Q: How does the starting minibinder sit on its target, a DUF4326 domain-containing protein from Streptomyces?

Target: MPTRTQRRRTAGWRAPDNTKYVGRGTRYGNPYMVVRTTDGSYAIPAAEQNGKWPTFDYENDARQEAVRLYRQHLADNLDLVGRARRELAGHNLMCWCPEDSPCHADVLLRVAAIPDGAGVCSHCWHWEGNPNVYRACPDCGRPWDHVLPQAAP

Starting binder: NMIEELIELAEKYDPESVETIKKYYKTHEKIVKILYDQFIDAIKQEDPETKKNVLKIFVKELKLHVKYENQ

Computed backbone of the complex, before any changes:
């Protein structure tokens, strides 16, 4: 069962077997980076609207919003979803995020596991293997969309 | 020295980033240091393509930060 792992700099640390890096600098990185501001808050500059950044007092609140934005990023980039299903399925995923913090890699673990023929919610990225029996996403109440082709070899 | 190391990495892996980093280190040093602390682990990865991509992201975030402060 694939899991998320925090990459570390400490001497002697090694990634678990069968692990892929999905952080900054890869195509799977979250473009909605959480940055620390000079006044000690946390912001997401890439999400600027009306001249203002989303800004938070607590880092994990900012990380939660960054993950929400990452789900939208995948909805806007379905070719990336298809690639994730081909390349990341069955692999543990690694980034620099703390293990107890919200992280885009959690979304990628779910997306990479989408089987052929599944019903998919492109809002939350939950999926259902029997979409003709269980006809709607339990999180948002929407009917499954079938936007994904079968994973090609 | 942090800035010397950053410039050396940029010169080697993404020369296009060097001038922007030097410029904003002079005018916005605190922001450069904050972002450096958040990016350094990813910049020091072994893979040259990843290093290049991370440096481009660093510069993008730095420019966004400077633009925001000038509003």
């Amino acid at each position: 069962m694939p899991t998320r792992t925090q990459r570390r700099r400490t001497a002697g640390w090694r990634a678990p077997d069968n692990t892929k890096y999905v952080g900054r600098g890869t195509r799977y990185g979250n473009p909605y980076m959480v940055v620390r501001t000079t006044d000690g808050s946390y912001a997401i500059p890439a999400a600027e609207q009306n001249g203002k950044w989303p800004t938070f007092d607590y880092e994990n609140d900012a990380r939660q919003e960054a993950v929400r934005l990452y789900r939208q990023h995948l909805a806007d980039n379905l070719d990336l979803v298809g690639r994730a299903r081909r390349e990341l399925a069955g692999h543990n995923l690694m980034c620099w995020c703390p293990e107890d913090s919200p992280c885009h890699a959690d979304v990628l673990l779910r997306v990479a596991a989408i089987p052929d023929g599944a019903g998919v919610c492109s809002h939350c990225w939950h999926w259902e293997g029997n979409p003709n029996v269980y006809r709607a996403c339990p999180d948002c109440g929407r009917p499954w969309d079938h936007v994904l082709p079968q994973a090609a070899p | 020295n942090m800035i010397e190391e950053l410039i050396e990495l940029a010169e080697k892996y993404d020369p296009e980033s060097v001038e922007t980093i030097k410029k904003y280190y002079k005018t916005h040093e605190k922001i450069v240091k904050i972002l450096y602390d958040q990016f350094i682990d990813a910049i020091k990865q072994e893979d040259p393509e990843t290093k290049k991509n991370v440096l481009k992201i660093f510069v993008k975030e730095l420019k966004l930060h400077v633009k925001y402060e000038n509003q």

A: Every structure and binding outcome here is computed, not measured. On binder helix 3, Gln38 hydrogen-bonds to the backbone of target Val34 and Arg36, Phe39 lies against target Arg24 and Met33, and Asp41 forms a salt bridge with target Arg9. Helix 4 runs from target Gly25 past Met33 to Trp53. Each design alters the best binder so far, called the parent sequence.

Q: Do Gln38Arg, Ala42Trp, Gln45Glu and Val54Lys strengthen the binder's hold?

A: No, predicted binding gets far weaker, and no reliable pose emerges. Two new positive charges near target Arg24 may be repelled, though no single substitution can be blamed.

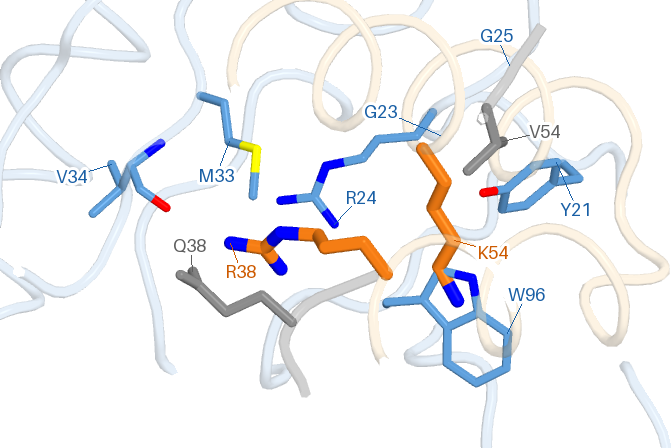
Gln38Arg and Val54Lys overlaid on the parent pose near target Arg24 and Met33, with old side chains gray, new ones orange and target residues blue. Throughout, dashed lines are the polar contacts of just the one model drawn; some don't hold up in repeat predictions, and the text doesn't count them.

Q: What is the net effect of Ile34Leu, Gln38Leu, Asn53Arg and Gln71Tyr?

A: A large predicted loss, with the binder's placement uncertain. Leucine cannot make the side-chain hydrogen bonds of binder Gln38, and replacing Asn53 risks its bond to the backbone of target Gly25.

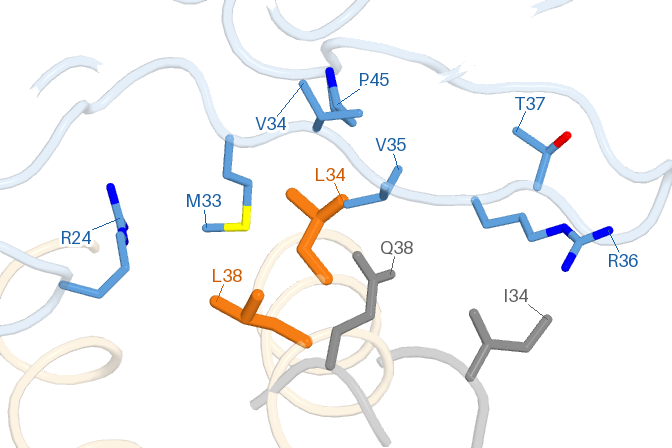
Gln38Leu and Ile34Leu beside target Val34, Val35 and Arg36.

Q: Is binding gained or reduced with Gln38Ala, Asp41Lys, Ala42Asn and Leu64Ile?

A: Sharply reduced in the prediction, which settles on no pose. Alanine removes the amide at binder position 38, while Lys41 puts a positive charge where aspartate pairs with target Arg9. Either could hurt.

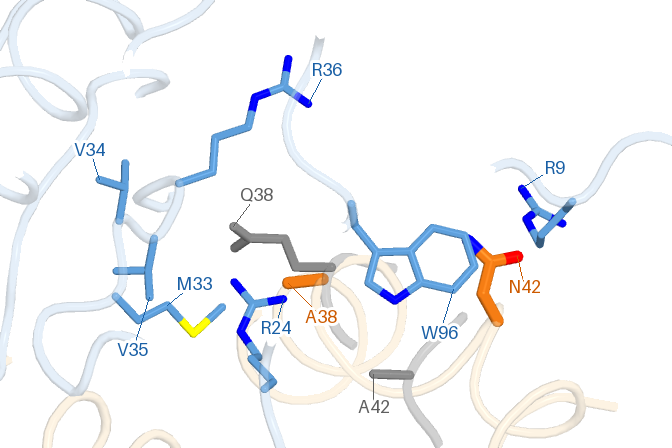
Gln38Ala and Ala42Asn overlaid on the parent pose near target Val34, Arg36 and Trp96.

Q: Does Gln38Trp alone tighten the hold?

A: No, modelled binding is far weaker, with no dependable pose. This isolates binder Gln38, suggesting that its slim amide meets the target backbone in a way a bulky ring cannot.

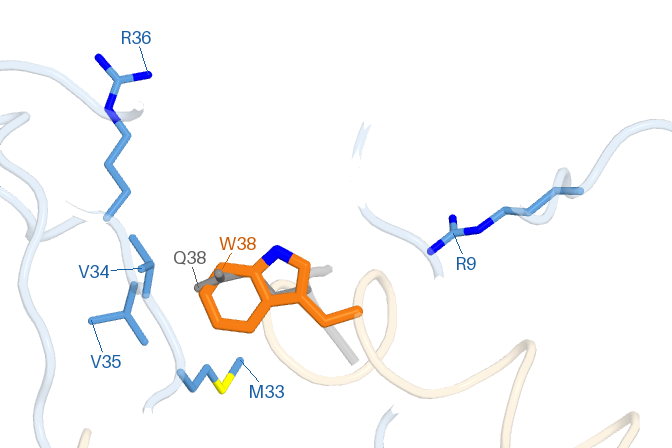
Gln38Trp beside target Met33, Val34 and Arg36.

Q: What is the net result of Tyr68Arg with Glu69Lys?

A: A large loss in predicted binding. In the parent sequence, Tyr68 rests on target Lys52 and Trp53. The variant cannot be placed reliably, perhaps because it trades that aromatic contact for positive charge near a lysine.

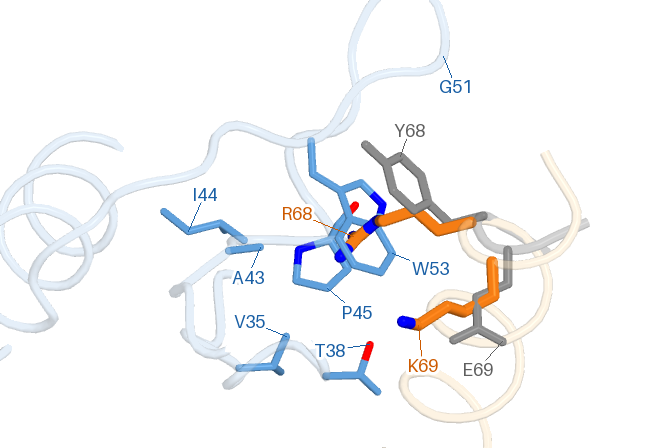
Tyr68Arg and Glu69Lys overlaid on the parent pose near target Thr38 and Trp53.

Q: Is binding gained or reduced with Ile31Leu and Tyr68Trp?

A: Greatly reduced, by prediction, and the pose is unresolved. Binder Ile31 only grazes target Thr38, so a poor fit of the larger ring at binder position 68 is plausible but unproven.

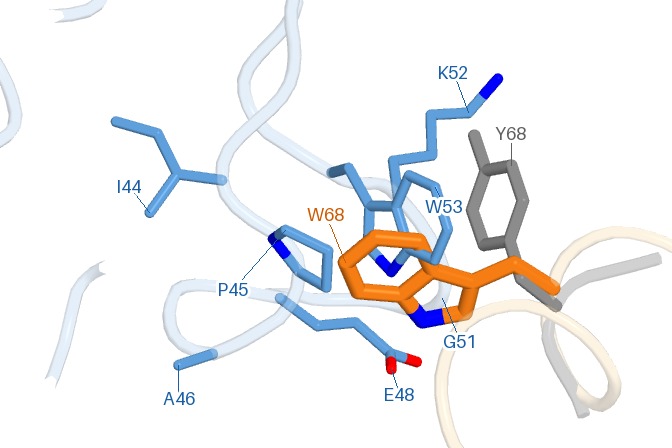
Tyr68Trp overlaid on the parent pose near target Lys52 and Trp53.

Q: Does Val54Leu strengthen the hold?

A: Yes, it strengthens predicted binding. Valine touches target Arg24, while the longer leucine also reaches Gly25, probably filling spare room. Elsewhere, binder Ala42 now meets target Trp96, and binder Glu46 contacts target Arg7 and hydrogen-bonds to Trp96. Leu54 joins the parent sequence.

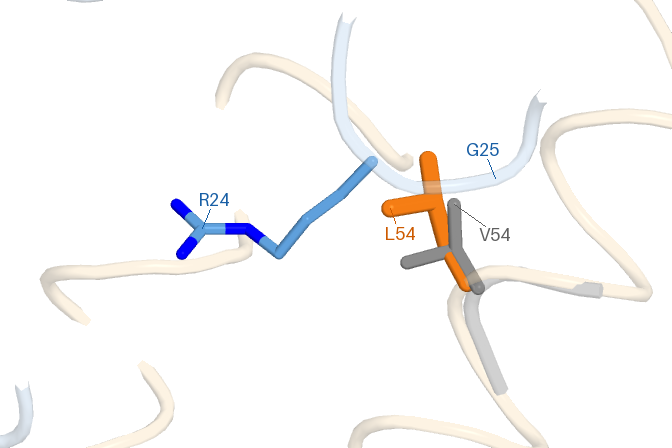
Val54Leu beside target Arg24 and Gly25.

Q: What is the net effect of adding Leu64Phe and Glu69Ile?

A: A large computed loss, without a trustworthy pose. Binder Leu64 sits against target Pro45, where phenylalanine may be too bulky, but the loss of binder Glu69 could matter too.

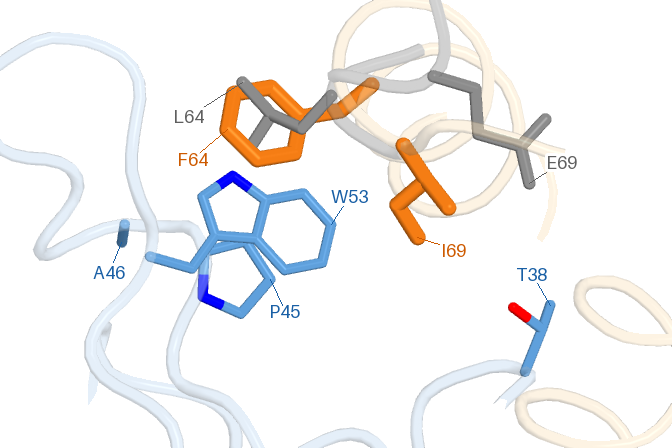
Leu64Phe and Glu69Ile near target Thr38, Pro45 and Trp53.

Q: Is binding gained or reduced with Ala42Met?

A: Much reduced, in the prediction. Methionine touches target Trp96 as alanine does, but binder Phe39 loses contact with target Arg24. The longer side chain may wedge the surfaces apart.

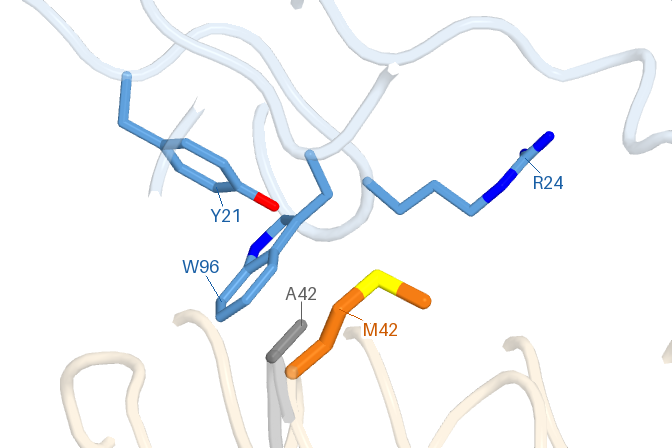
Ala42Met among target Tyr21, Arg24 and Trp96.

Q: Do Gln45Ala, Thr50Ile, Glu61Tyr and His65Lys strengthen the hold?

A: Yes, predicted binding is far stronger. Binder Ala45 keeps glutamine's contacts with target Arg7, Arg9 and Trp96. Where threonine meets only target Gly25, Ile50 adds target Tyr21 and Thr26.

Binder Tyr61 retains glutamate's contact with target Met33, spreads onto Val35 and Pro45, and hydrogen-bonds to the Pro31 backbone. A ring with a polar tip seems well suited to that greasy patch. Binder Lys65 stays against target Trp53 and adds a hydrogen bond to the Arg36 backbone.

Binder Lys44 also comes against target Arg9, despite their like charges. All four substitutions enter the parent sequence, their separate contributions unknown.

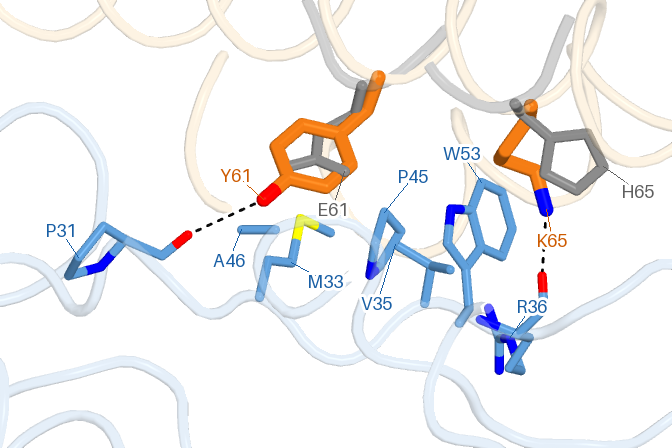
Glu61Tyr and His65Lys near target Pro31, Met33, Arg36 and Trp53.

Q: What is the net result of Ala42Thr with Tyr61Ile?

A: A large predicted loss, leaving no clear pose. Isoleucine lacks the ring and hydroxyl that binder Tyr61 uses, and branched threonine may crowd target Trp96.

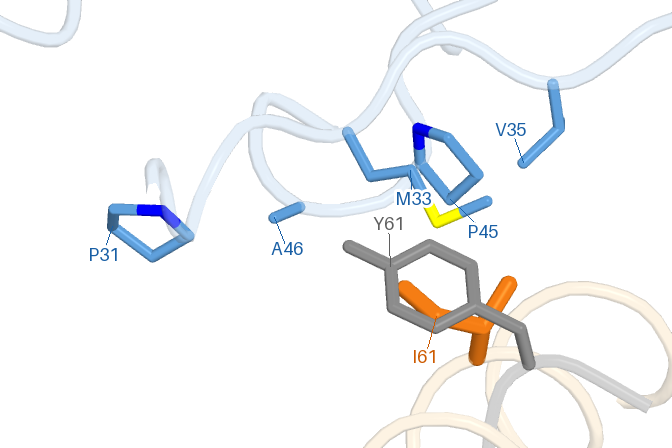
Tyr61Ile beside target Pro31, Met33 and Pro45.

Q: Is binding gained or reduced with Glu46Ser, Leu54Met, Ile57Phe and Tyr61Phe?

A: Heavily reduced, as modelled, with placement uncertain. Serine cannot keep binder Glu46's salt bridge to target Arg7, and Phe61 has no hydroxyl for target Pro31. The other substitutions may disturb packing around target Arg24.

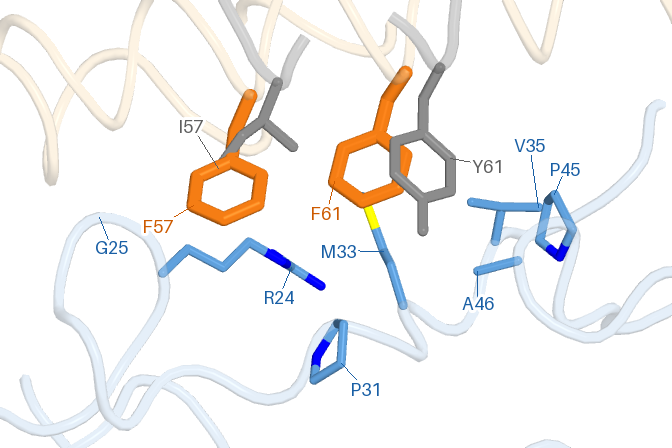
Tyr61Phe and Ile57Phe near target Arg24, Pro31 and Met33.

Q: Do Ile31Glu, Ile34Ser, Gln38Met and Glu46Phe improve the grip?

A: No, it is predicted to be far weaker. Binder Ser34 loses isoleucine's contacts with target Arg36 and Thr38. Binder Met38 still covers target Met33 and Val35, but the bonds to the Val34 and Arg36 backbone disappear. Binder Phe46 likewise keeps packing without glutamate's salt bridge or hydrogen bond. Nonpolar contact seems a poor replacement for these polar links.

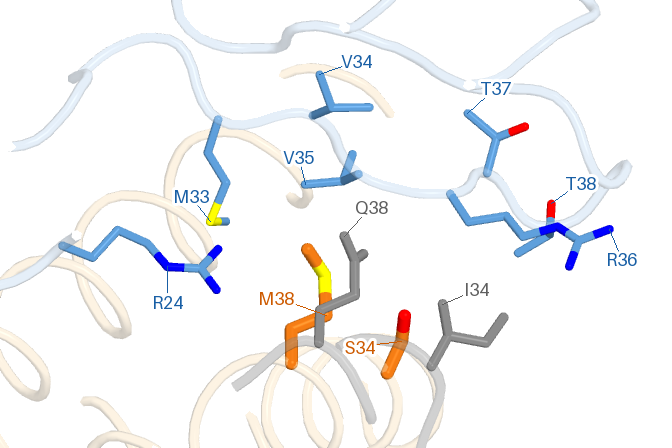
Gln38Met and Ile34Ser beside target Val34, Arg36 and Thr38.

Q: What is the net effect of Gln38Asn, Phe39Glu, Lys44Tyr and Ala45Val?

A: A steep loss in computed binding, with no settled pose. Asparagine keeps an amide but may fall short of the target backbone, while glutamate removes the ring lying against target Arg24 and Met33.

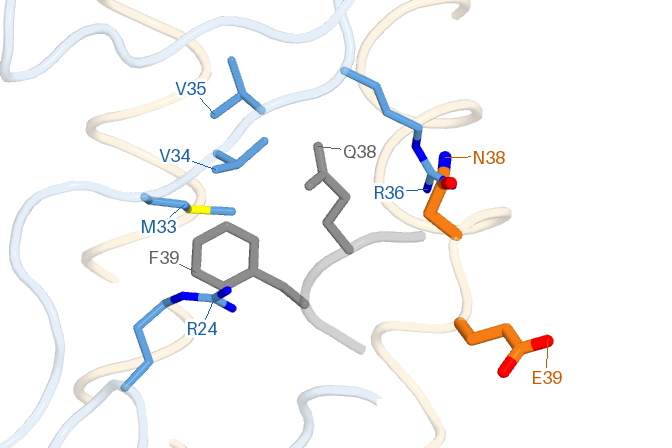
Gln38Asn and Phe39Glu overlaid on the parent pose near target Arg24, Met33 and Val34.

Q: Is binding gained or reduced with Lys30Leu and Phe39Arg?

A: Predicted binding is greatly reduced, and the pose is unreliable. Binder Lys30 only brushes target Thr38, so the likelier cause is exchanging an aromatic ring for positive charge beside target Arg24.

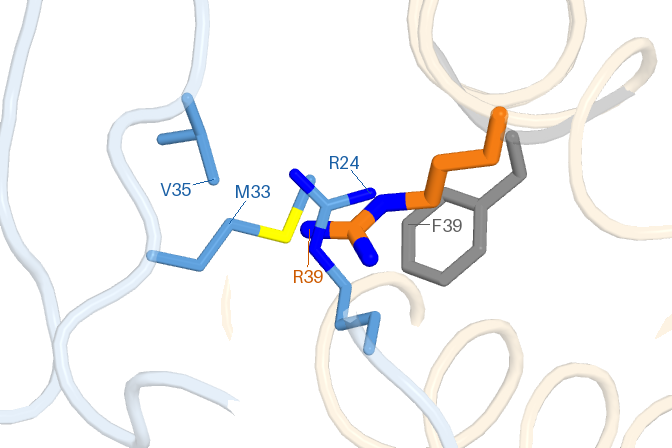
Phe39Arg overlaid on the parent pose near target Arg24, Met33 and Val35.

Q: Do Glu46Pro and Tyr61Glu strengthen the hold?

A: No, expected binding is far weaker, with no convincing pose. Proline gives up the salt bridge to target Arg7, and returning binder position 61 to glutamate presumably forfeits tyrosine's broader contacts.

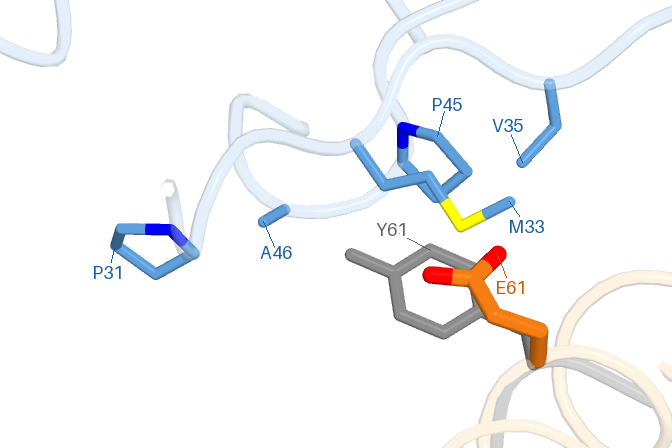
Tyr61Glu overlaid on the parent pose near target Pro31, Met33 and Pro45.

Q: What is the net result of Asp37Lys, Ala45Ser, Glu46Asp and Leu64Ile?

A: A net loss in predicted binding. Binder Ser45 only skims alanine's partners, and Asp46 makes no lasting contact, perhaps being too short to reach target Arg7. Binder Ile64 settles against target Trp53, but binder Asp41 and Ile50 lose packing against target Arg9 and Thr26, respectively.

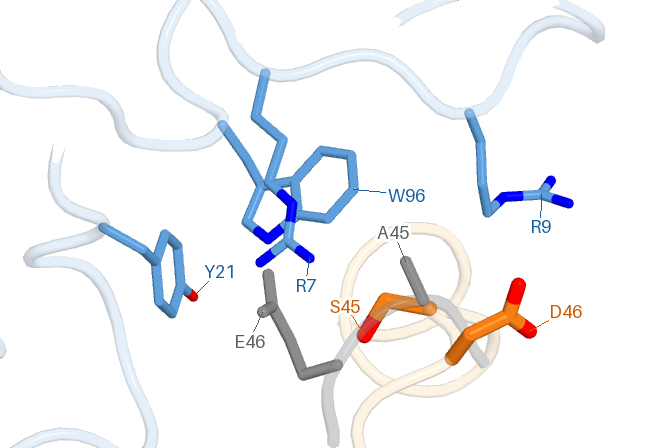
Ala45Ser and Glu46Asp near target Arg7, Arg9 and Trp96.

Q: Is binding gained or reduced with His28Asn and Ala42Pro?

A: Gained, according to the prediction, and both are kept. Binder Pro42 touches target Trp96 as alanine does, binder position 28 has no steady contact either way, and binder Glu69 gains contact with target Thr38. Compact proline may fit where methionine does not, but the contacts do not really explain the gain or show which substitution supplies it.

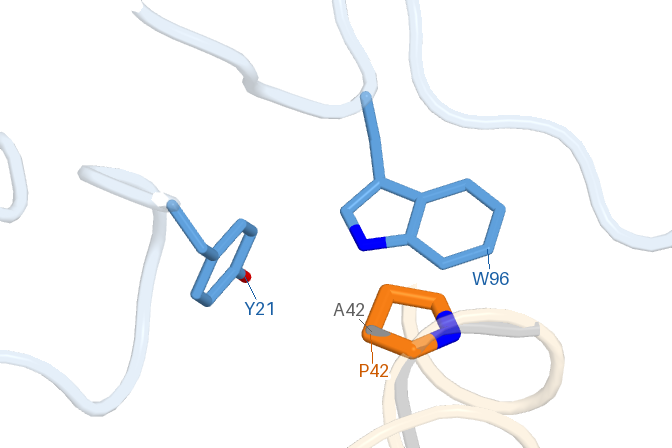
Ala42Pro beside target Tyr21 and Trp96.

Q: Which design is best overall?

A: The one carrying His28Asn, Ala42Pro, Gln45Ala, Thr50Ile, Val54Leu, Glu61Tyr and His65Lys. It is predicted to bind far better than the start, with a confidently modelled interface.

Its sequence: NMIEELIELAEKYDPESVETIKKYYKTNEKIVKILYDQFIDPIKAEDPEIKKNLLKIFVKYLKLKVKYENQ

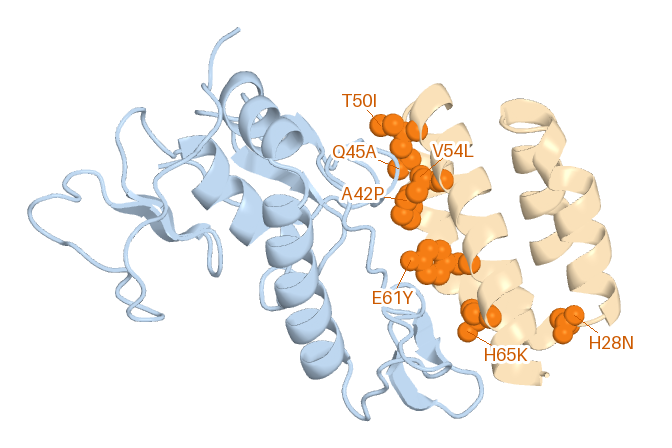
The whole final complex, with the target pale blue, the binder pale orange and side chains that differ from the start as orange spheres.

Q: What does this target want from a binder?

A: On binder helix 3, the predictions favor glutamine at 38 to bond with the target backbone, phenylalanine at 39 against target Arg24 and Met33, and compact residues at 42 and 45 beside target Trp96. Binder Asp41 and the loop residue Glu46 supply negative charges for target Arg9 and Arg7.

On helix 4, they favor hydrophobic Ile50 and Leu54 around target Gly25, binder Tyr61 for both packing and hydrogen bonding, and binder Lys65 and Tyr68 against target Trp53.

The clearest things to avoid in the binder are tryptophan at 38 and methionine at 42, each tested alone. Less certainly, because the substitutions come in groups, the predictions disfavor any other replacement of Gln38, shortening or neutralizing Glu46, losing Tyr61, and adding positive charge at 39, 41 or 54, which face the target's arginines.